# Fitting a minibinder to a Williamsoniiplasma RNA-binding protein

How does a helical protein grip a surface where lysines and arginines crowd around a few hydrophobic side chains? Covering nonpolar groups is favorable, but stripping water from neighboring charges is costly. This site, on an RNA-binding protein from Williamsoniiplasma, poses that problem to a 94-residue minibinder.

Target sequence, possibly a single domain: MSITTNNLRKDLFSKTLIDRHDLIRIVKTKNNEILIDHQQNLSGRGAYIQKNKQAILSLKKTNGLSRSLKTKVDESIYNQLLELFNE

Starting binder: MLEEIEKEIEKEVKKKGKKAKEDYKKIKKTFKKKTKKEFKKLGIENPEKKAEELFLAYIIEEFFDNGGEEFAKKGAEKFGKELSKKAIEFLKNQ

Predicted structure:
């Protein structure tokens, strides 16, 4: 089974290439909004992280989204990401 | 496999013409040159392979997420240097 190259993205946690469908996309839109892109269809610079609470906590600790998206990122996006793992 | 991934990327770059092909080679050369020593310093197990993997990851992101906008603004050499800095910092952080 081959993986289509245009679906491969860098996982900010494992630092390896992973199929984007196994990742959460966070996007910086053209209006400079930072959003969780649930459908992976929004225009803008994307950052990808595996669907794992520990990965999100690690990303929050290092503020990895700010570096990946080239913009200041408020704590609220990390809190939104963590809430995806609550009931 | 990284080899198959790179072949697909090179095919897409070739479709964009001679200038794109030359720029791709320059970006790749600059990135590999700037990362070679630093990845070894960081203790990366297979630094050449990791450099290739990250290079392809950034190229895929630029072409498929960003439409090549950052490359167009900066030119091949500057873009390659900036990608190398991003890769080094990415591996240093955790």
């Amino acid at each position: 089974m081959s993986i289509t190259t245009n679906n491969l993205r860098k996982d900010l946690f494992s630092k390896t290439l992973i199929d984007r469908h196994d990742l959460i996309r966070i996007v910086k839109t053209k209006n400079n909004e930072i959003l969780i892109d649930h459908q992976q269809n929004l225009s803008g610079r994307g950052a990808y992280i595996q669907k794992n609470k520990q990965a999100i906590l690690s990303l929050k600790k290092t503020n990895g989204l700010s570096r990946s998206l080239k913009t200041k990122v408020d704590e609220s996006i990390y809190n939104q990401l963590l809430e995806l793992f609550n009931e | 496999m990284l080899e198959e991934i790179e072949k697909e990327i090179e095919k897409e770059v070739k479709k964009k013409g001679k200038k794109a092909k030359e720029d791709y080679k320059k970006i790749k050369k600059t990135f590999k040159k700037k990362t070679k020593k630093e990845f070894k310093k960081l203790g990366i197990e297979n630094p050449e392979k990791k450099a290739e993997e990250l290079f392809l990851a950034y190229i895929i992101e630029e072409f498929f997420d960003n439409g090549g906008e950052e490359f167009a603004k900066k030119g091949a050499e500057k873009f390659g240097k900036e990608l190398s800095k991003k890769a080094i910092e990415f591996l240093k952080n955790q």

All structures and binding effects here are computed rather than measured, and may be mistaken. Each variant places one mutation in the template, meaning the best binder so far.

1. Problem: Binder Ile5, in helix 1, rests against target Leu8. Explain what p.Ile5Tyr does to binding. Solution: It greatly impairs predicted binding. No reliable complex emerges, perhaps because the larger, polar-tipped ring fits this hydrophobic spot poorly.

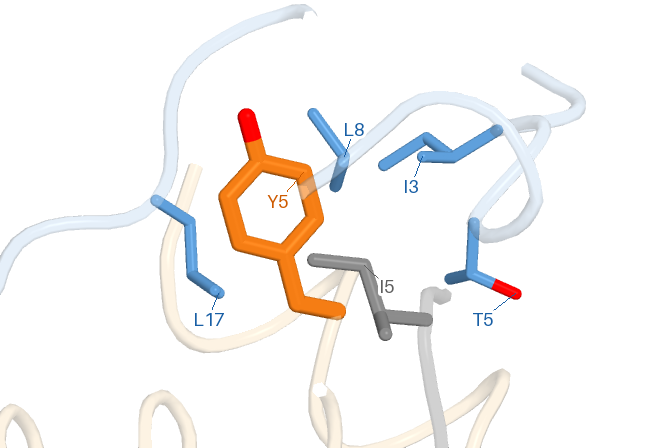
The p.Ile5Tyr site, with the old side chain gray, the new one orange, and target residues including Thr5, Leu8 and Leu17 blue. The close-ups each come from a single predicted structure, whose polar contacts are dashed; the description keeps to bonds found in a majority of the models.

2. Problem: Binder Ala57, in helix 3, touches target Leu17. What would you expect from p.Ala57Lys? Solution: Expect much weaker binding. The binder has no convincing placement, and a long cation plausibly suits neither the space nor this basic surface.

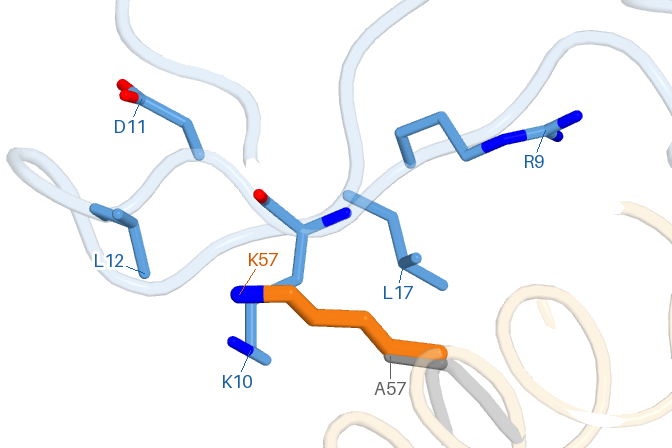
The p.Ala57Lys variant overlaid on the template's pose, near target Arg9, Lys10 and Leu17.

3. Problem: Binder Glu61, in helix 3, grazes target Arg45 and Gly46. Is p.Glu61Arg likely to harm binding? Solution: Yes, severe harm is predicted. The docking becomes uncertain, possibly because reversing the charge repels nearby basic target residues.

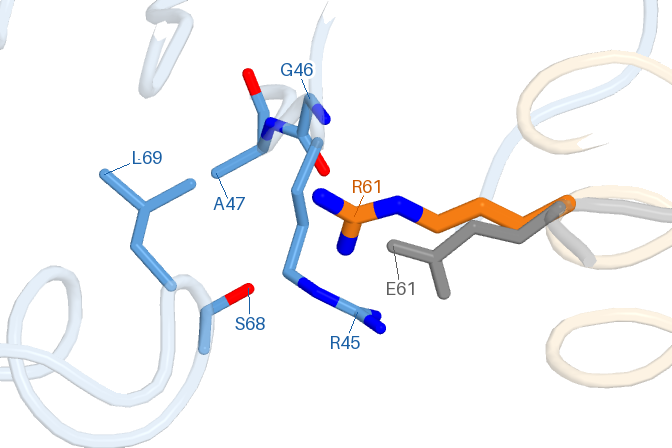
The p.Glu61Arg variant overlaid on the template's pose, near target Arg45, Gly46 and Ser68.

4. Problem: Binder Leu54, in helix 3, lightly brushes target Lys10 and Lys15. Is p.Leu54Trp deleterious? Solution: Yes, it is predicted to be. Tryptophan lies against target Lys15, and gains elsewhere include a salt bridge from binder Glu61 to target Lys10. However, binder Lys50 and Glu53 lose hydrogen bonds to the target backbone, which may outweigh those gains.

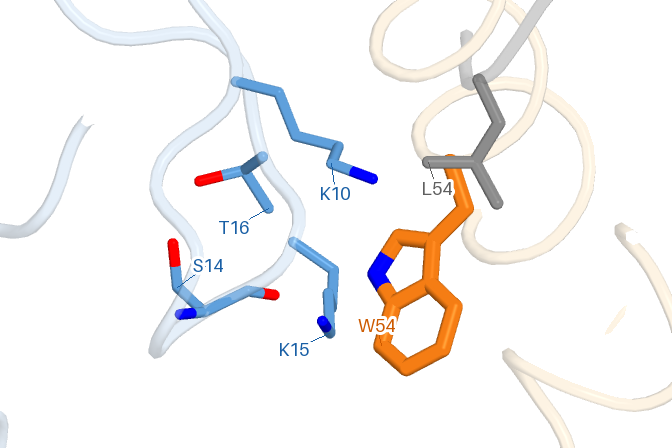
The p.Leu54Trp site beside target Lys10 and Lys15.

5. Problem: Binder Tyr58, in helix 3, leans on target Lys10. What does p.Tyr58Arg do to affinity? Solution: It sharply reduces predicted affinity. No dependable pose results, and placing a positive charge beside a lysine is a likely cause.

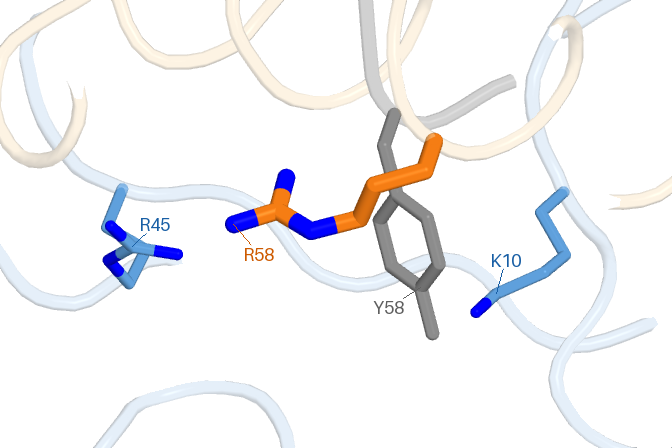
The p.Tyr58Arg site with target Lys10 and Arg45.

6. Problem: Binder Asp65, in helix 3, forms a salt bridge with target Arg9, and touches and hydrogen-bonds to target Tyr48. Does p.Asp65Glu make a better or worse binder? Solution: A better one, as modelled, and it becomes the template. Glutamate keeps both partners, adding a salt bridge to target Arg25 and a hydrogen bond to the backbone of target Gly46. Its extra methylene probably supplies the reach.

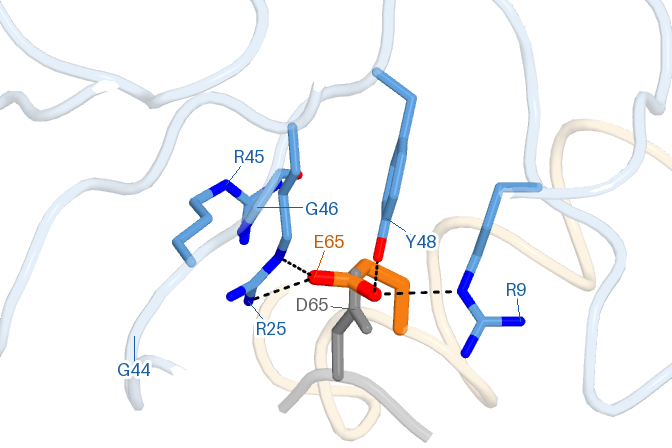
The p.Asp65Glu site among target Arg9, Arg25, Gly46 and Tyr48.

7. Problem: Binder Phe90, in helix 5, lies against target Lys15. Explain the effect of p.Phe90Leu. Solution: It strongly impairs computed binding. Leucine touches the same lysine, so the contacts do not explain the loss, although a flat ring may cover it better.

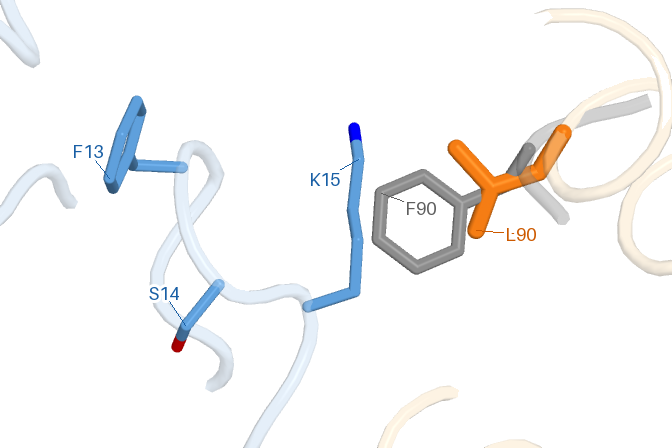
The p.Phe90Leu site beside target Phe13, Ser14 and Lys15.

8. Problem: Binder Ala57 now nestles against target Lys10 and Leu17. What would you expect from p.Ala57Trp? Solution: Expect far weaker binding. The complex cannot be placed with confidence, suggesting that there is no room for an indole ring.

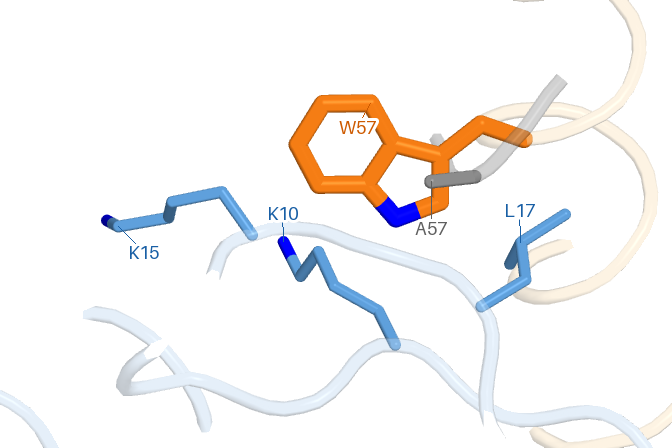
The p.Ala57Trp site with target Lys10, Lys15 and Leu17.

9. Problem: Is p.Ala57Met, at the same contact with target Lys10 and Leu17, likely to be harmful? Solution: Yes, very harmful in the prediction. Again no trustworthy pose appears, so even a flexible hydrophobic chain seems too large.

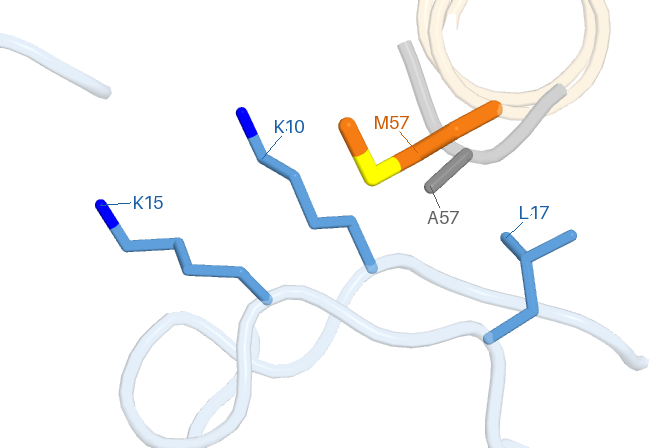
The p.Ala57Met site with target Lys10, Lys15 and Leu17.

10. Problem: With p.Ala57Asp, an acid replaces the methyl group touching target Lys10 and Leu17. Is this deleterious? Solution: Yes, predicted binding suffers badly. The binding mode is unresolved despite the complementary charge. All four replacements exceed alanine in size, which points to limited space.

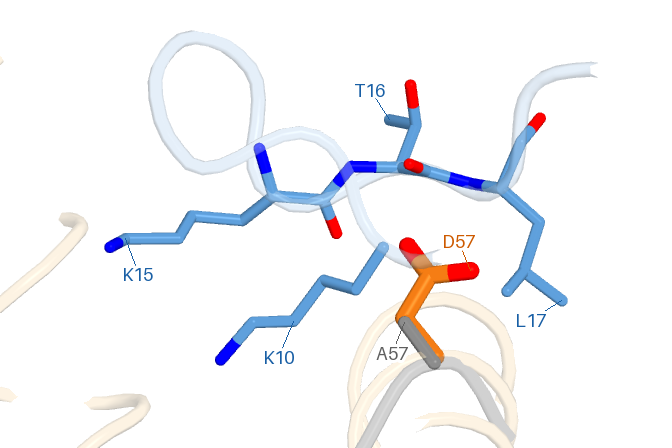
The p.Ala57Asp variant overlaid on the template's pose, near target Lys10 and Leu17.

11. Problem: Binder Glu53, in helix 3, contacts target Thr16. What does p.Glu53Asp do to affinity? Solution: It greatly reduces modelled affinity. Aspartate makes no lasting target contact, presumably being too short, and binder Ile5 leaves target Leu8. New contacts from binder Phe64 and Glu70 apparently fail to compensate.

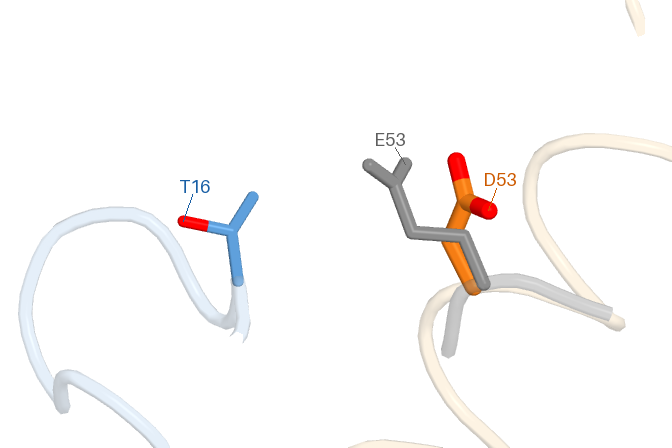
The p.Glu53Asp site beside target Thr16.

12. Problem: Binder Ile60, in helix 3, sits against target Leu17. Does p.Ile60Met make a better or worse binder? Solution: Neither; predicted binding stays comparable, and the template stands. The pose shifts, with methionine touching target Met1 and Leu17 while binder Glu65 lets go of target Tyr48. Gains and losses may cancel.

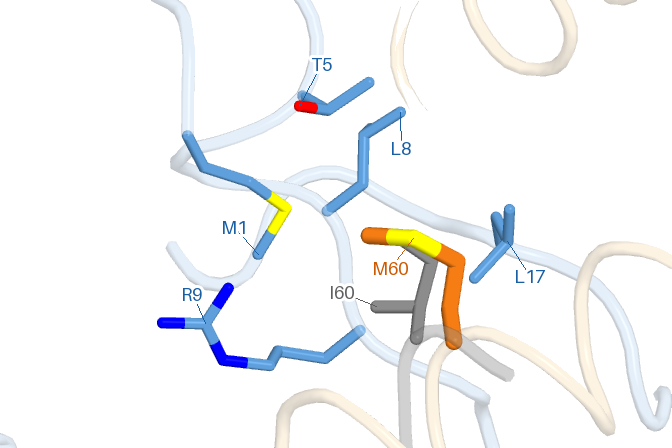
The p.Ile60Met site among target Met1, Leu8 and Leu17.

13. Problem: Explain what p.Ile60Gln does at that same contact with target Leu17. Solution: It leaves predicted binding about unchanged and is not kept. Glutamine touches target Leu8, Arg9 and Leu17 and hydrogen-bonds to the backbone of that Leu8, while binder Glu8 loses a hydrogen bond to target Thr5. This looks like another even trade.

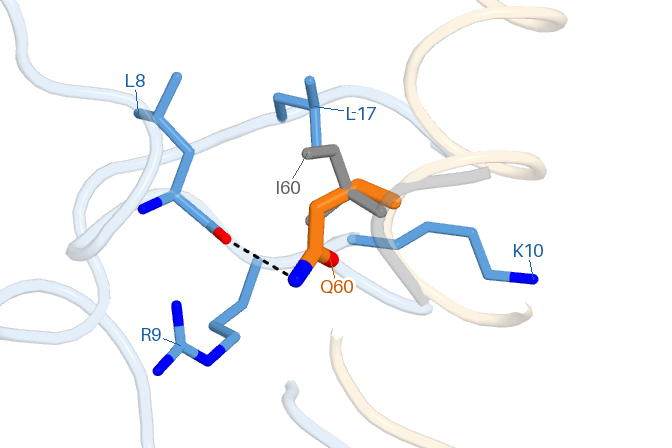
The p.Ile60Gln site among target Leu8, Arg9 and Leu17.

14. Problem: Binder Ser84, in helix 5, has no persistent target contact. What would you expect from p.Ser84Ala? Solution: Expect roughly unchanged binding, so serine stays. Alanine also finds no partner, which probably explains the indifference despite some added packing elsewhere.

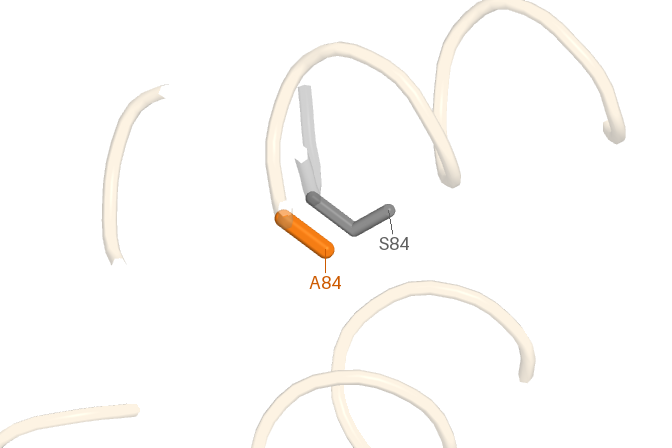
The p.Ser84Ala site, with no target residue close enough to draw.

15. Problem: Binder Lys86, in helix 5, sits near another positive charge, target Lys70. Is p.Lys86Asp likely to be harmful? Solution: No, a large benefit is predicted, and this variant becomes the template. Aspartate forms salt bridges with target Lys15 and Arg67, and binder Glu62 pairs with target Arg45. Exchanging repulsion for attraction probably outweighs the packing lost by binder Glu53 and Tyr58, and the approach of binder Lys74 to target Lys70.

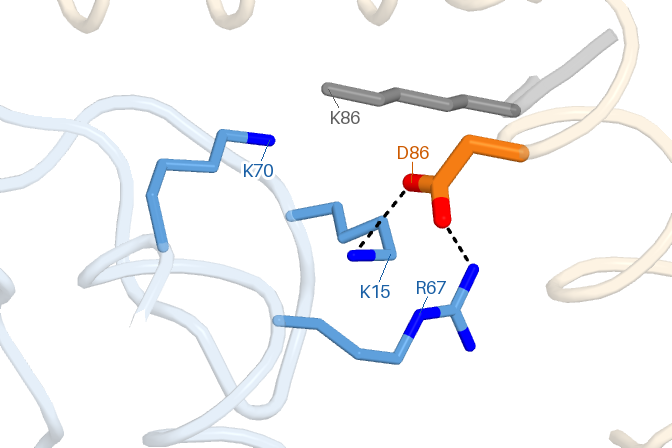
The p.Lys86Asp site with target Lys15, Arg67 and Lys70.

16. Problem: Binder Asp86 bridges target Lys15 and Arg67. Is p.Asp86Tyr deleterious? Solution: Yes, computed binding is much weaker. Tyrosine rests on target Arg67 but forms neither salt bridge, suggesting that negative charge matters here beyond simply removing lysine.

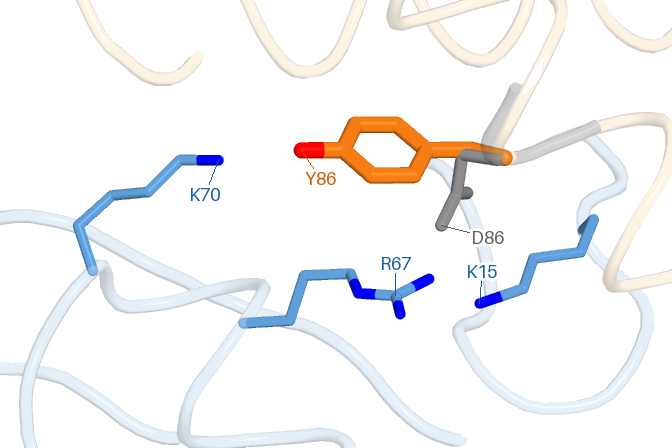
The p.Asp86Tyr site with target Lys15, Arg67 and Lys70.

17. Problem: Binder Glu8, in helix 1, hydrogen-bonds to target Ser2 and Thr5, including the latter's backbone. What does p.Glu8Asp do to affinity? Solution: It raises predicted affinity and joins the template. Aspartate gives up the backbone bond but keeps both side-chain bonds and touches target Met1, whose backbone now bonds to binder Glu12. The shorter chain may let the target's N-terminus settle closer.

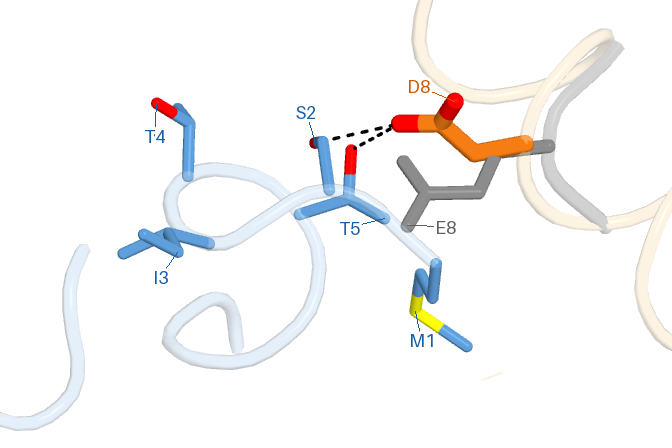
The p.Glu8Asp site beside target Met1, Ser2 and Thr5.

18. Problem: Binder Asp8 touches target Met1 and hydrogen-bonds to target Ser2 and Thr5. Does p.Asp8Leu make a better or worse binder? Solution: A worse one, by prediction, so aspartate stays. Leucine merely rests on target Thr5, and binder Glu12 and Phe64 lose hold of target Met1. Its inability to hydrogen-bond with the two hydroxyls is the likely reason.

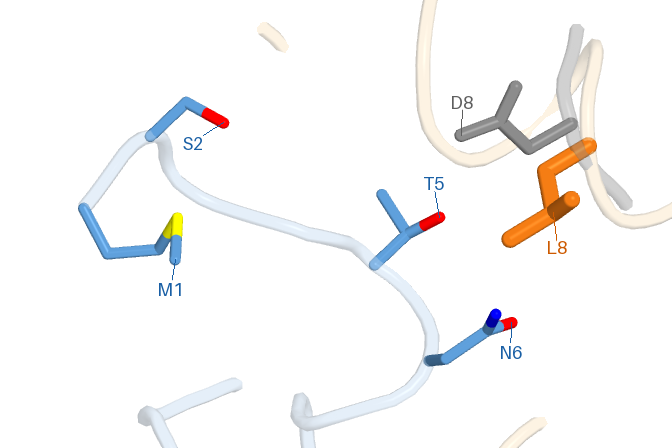
The p.Asp8Leu site beside target Met1, Ser2 and Thr5.

The best design is p.Glu8Asp + p.Asp65Glu + p.Lys86Asp, with a confidently modelled interface and far better predicted binding than the starting binder.

Final binder: MLEEIEKDIEKEVKKKGKKAKEDYKKIKKTFKKKTKKEFKKLGIENPEKKAEELFLAYIIEEFFENGGEEFAKKGAEKFGKELSKDAIEFLKNQ

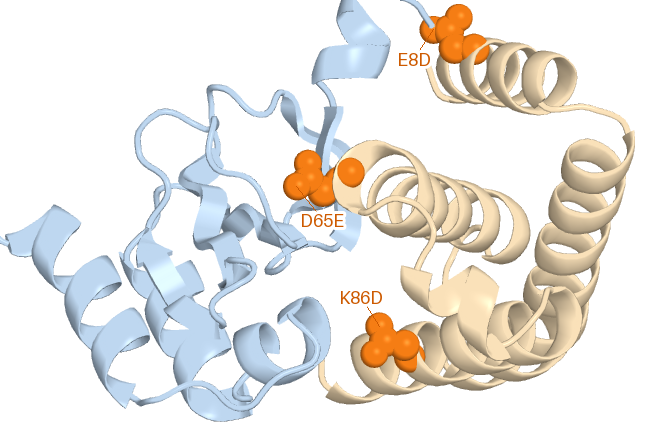
The final complex, with the target pale blue, the binder pale orange and the side chains that differ from the start as orange spheres.

What does this target want? The predictions favor acids of suitable length facing its basic residues. Binder Glu65 reaches target Arg9 and Arg25, binder Asp86 pairs with target Lys15 and Arg67, and binder Glu61 and Glu62 meet target Lys10 and Arg45, respectively. At binder position 8, they favor a short hydrogen-bond acceptor for target Ser2 and Thr5.

For packing, they favor binder Ile5 against target Leu8 and Leu17, a tiny Ala57 against target Lys10 and Leu17, and an aromatic Phe90 against target Ser14 and Lys15. Binder position 60 tolerates methionine or glutamine, and position 84 tolerates alanine. On the binder, the predictions argue against enlarging Ala57, shortening Glu53, placing bulky rings at 5 or 54, removing the acid at 8 or 86, and putting positive charge at 58, 61 or 86.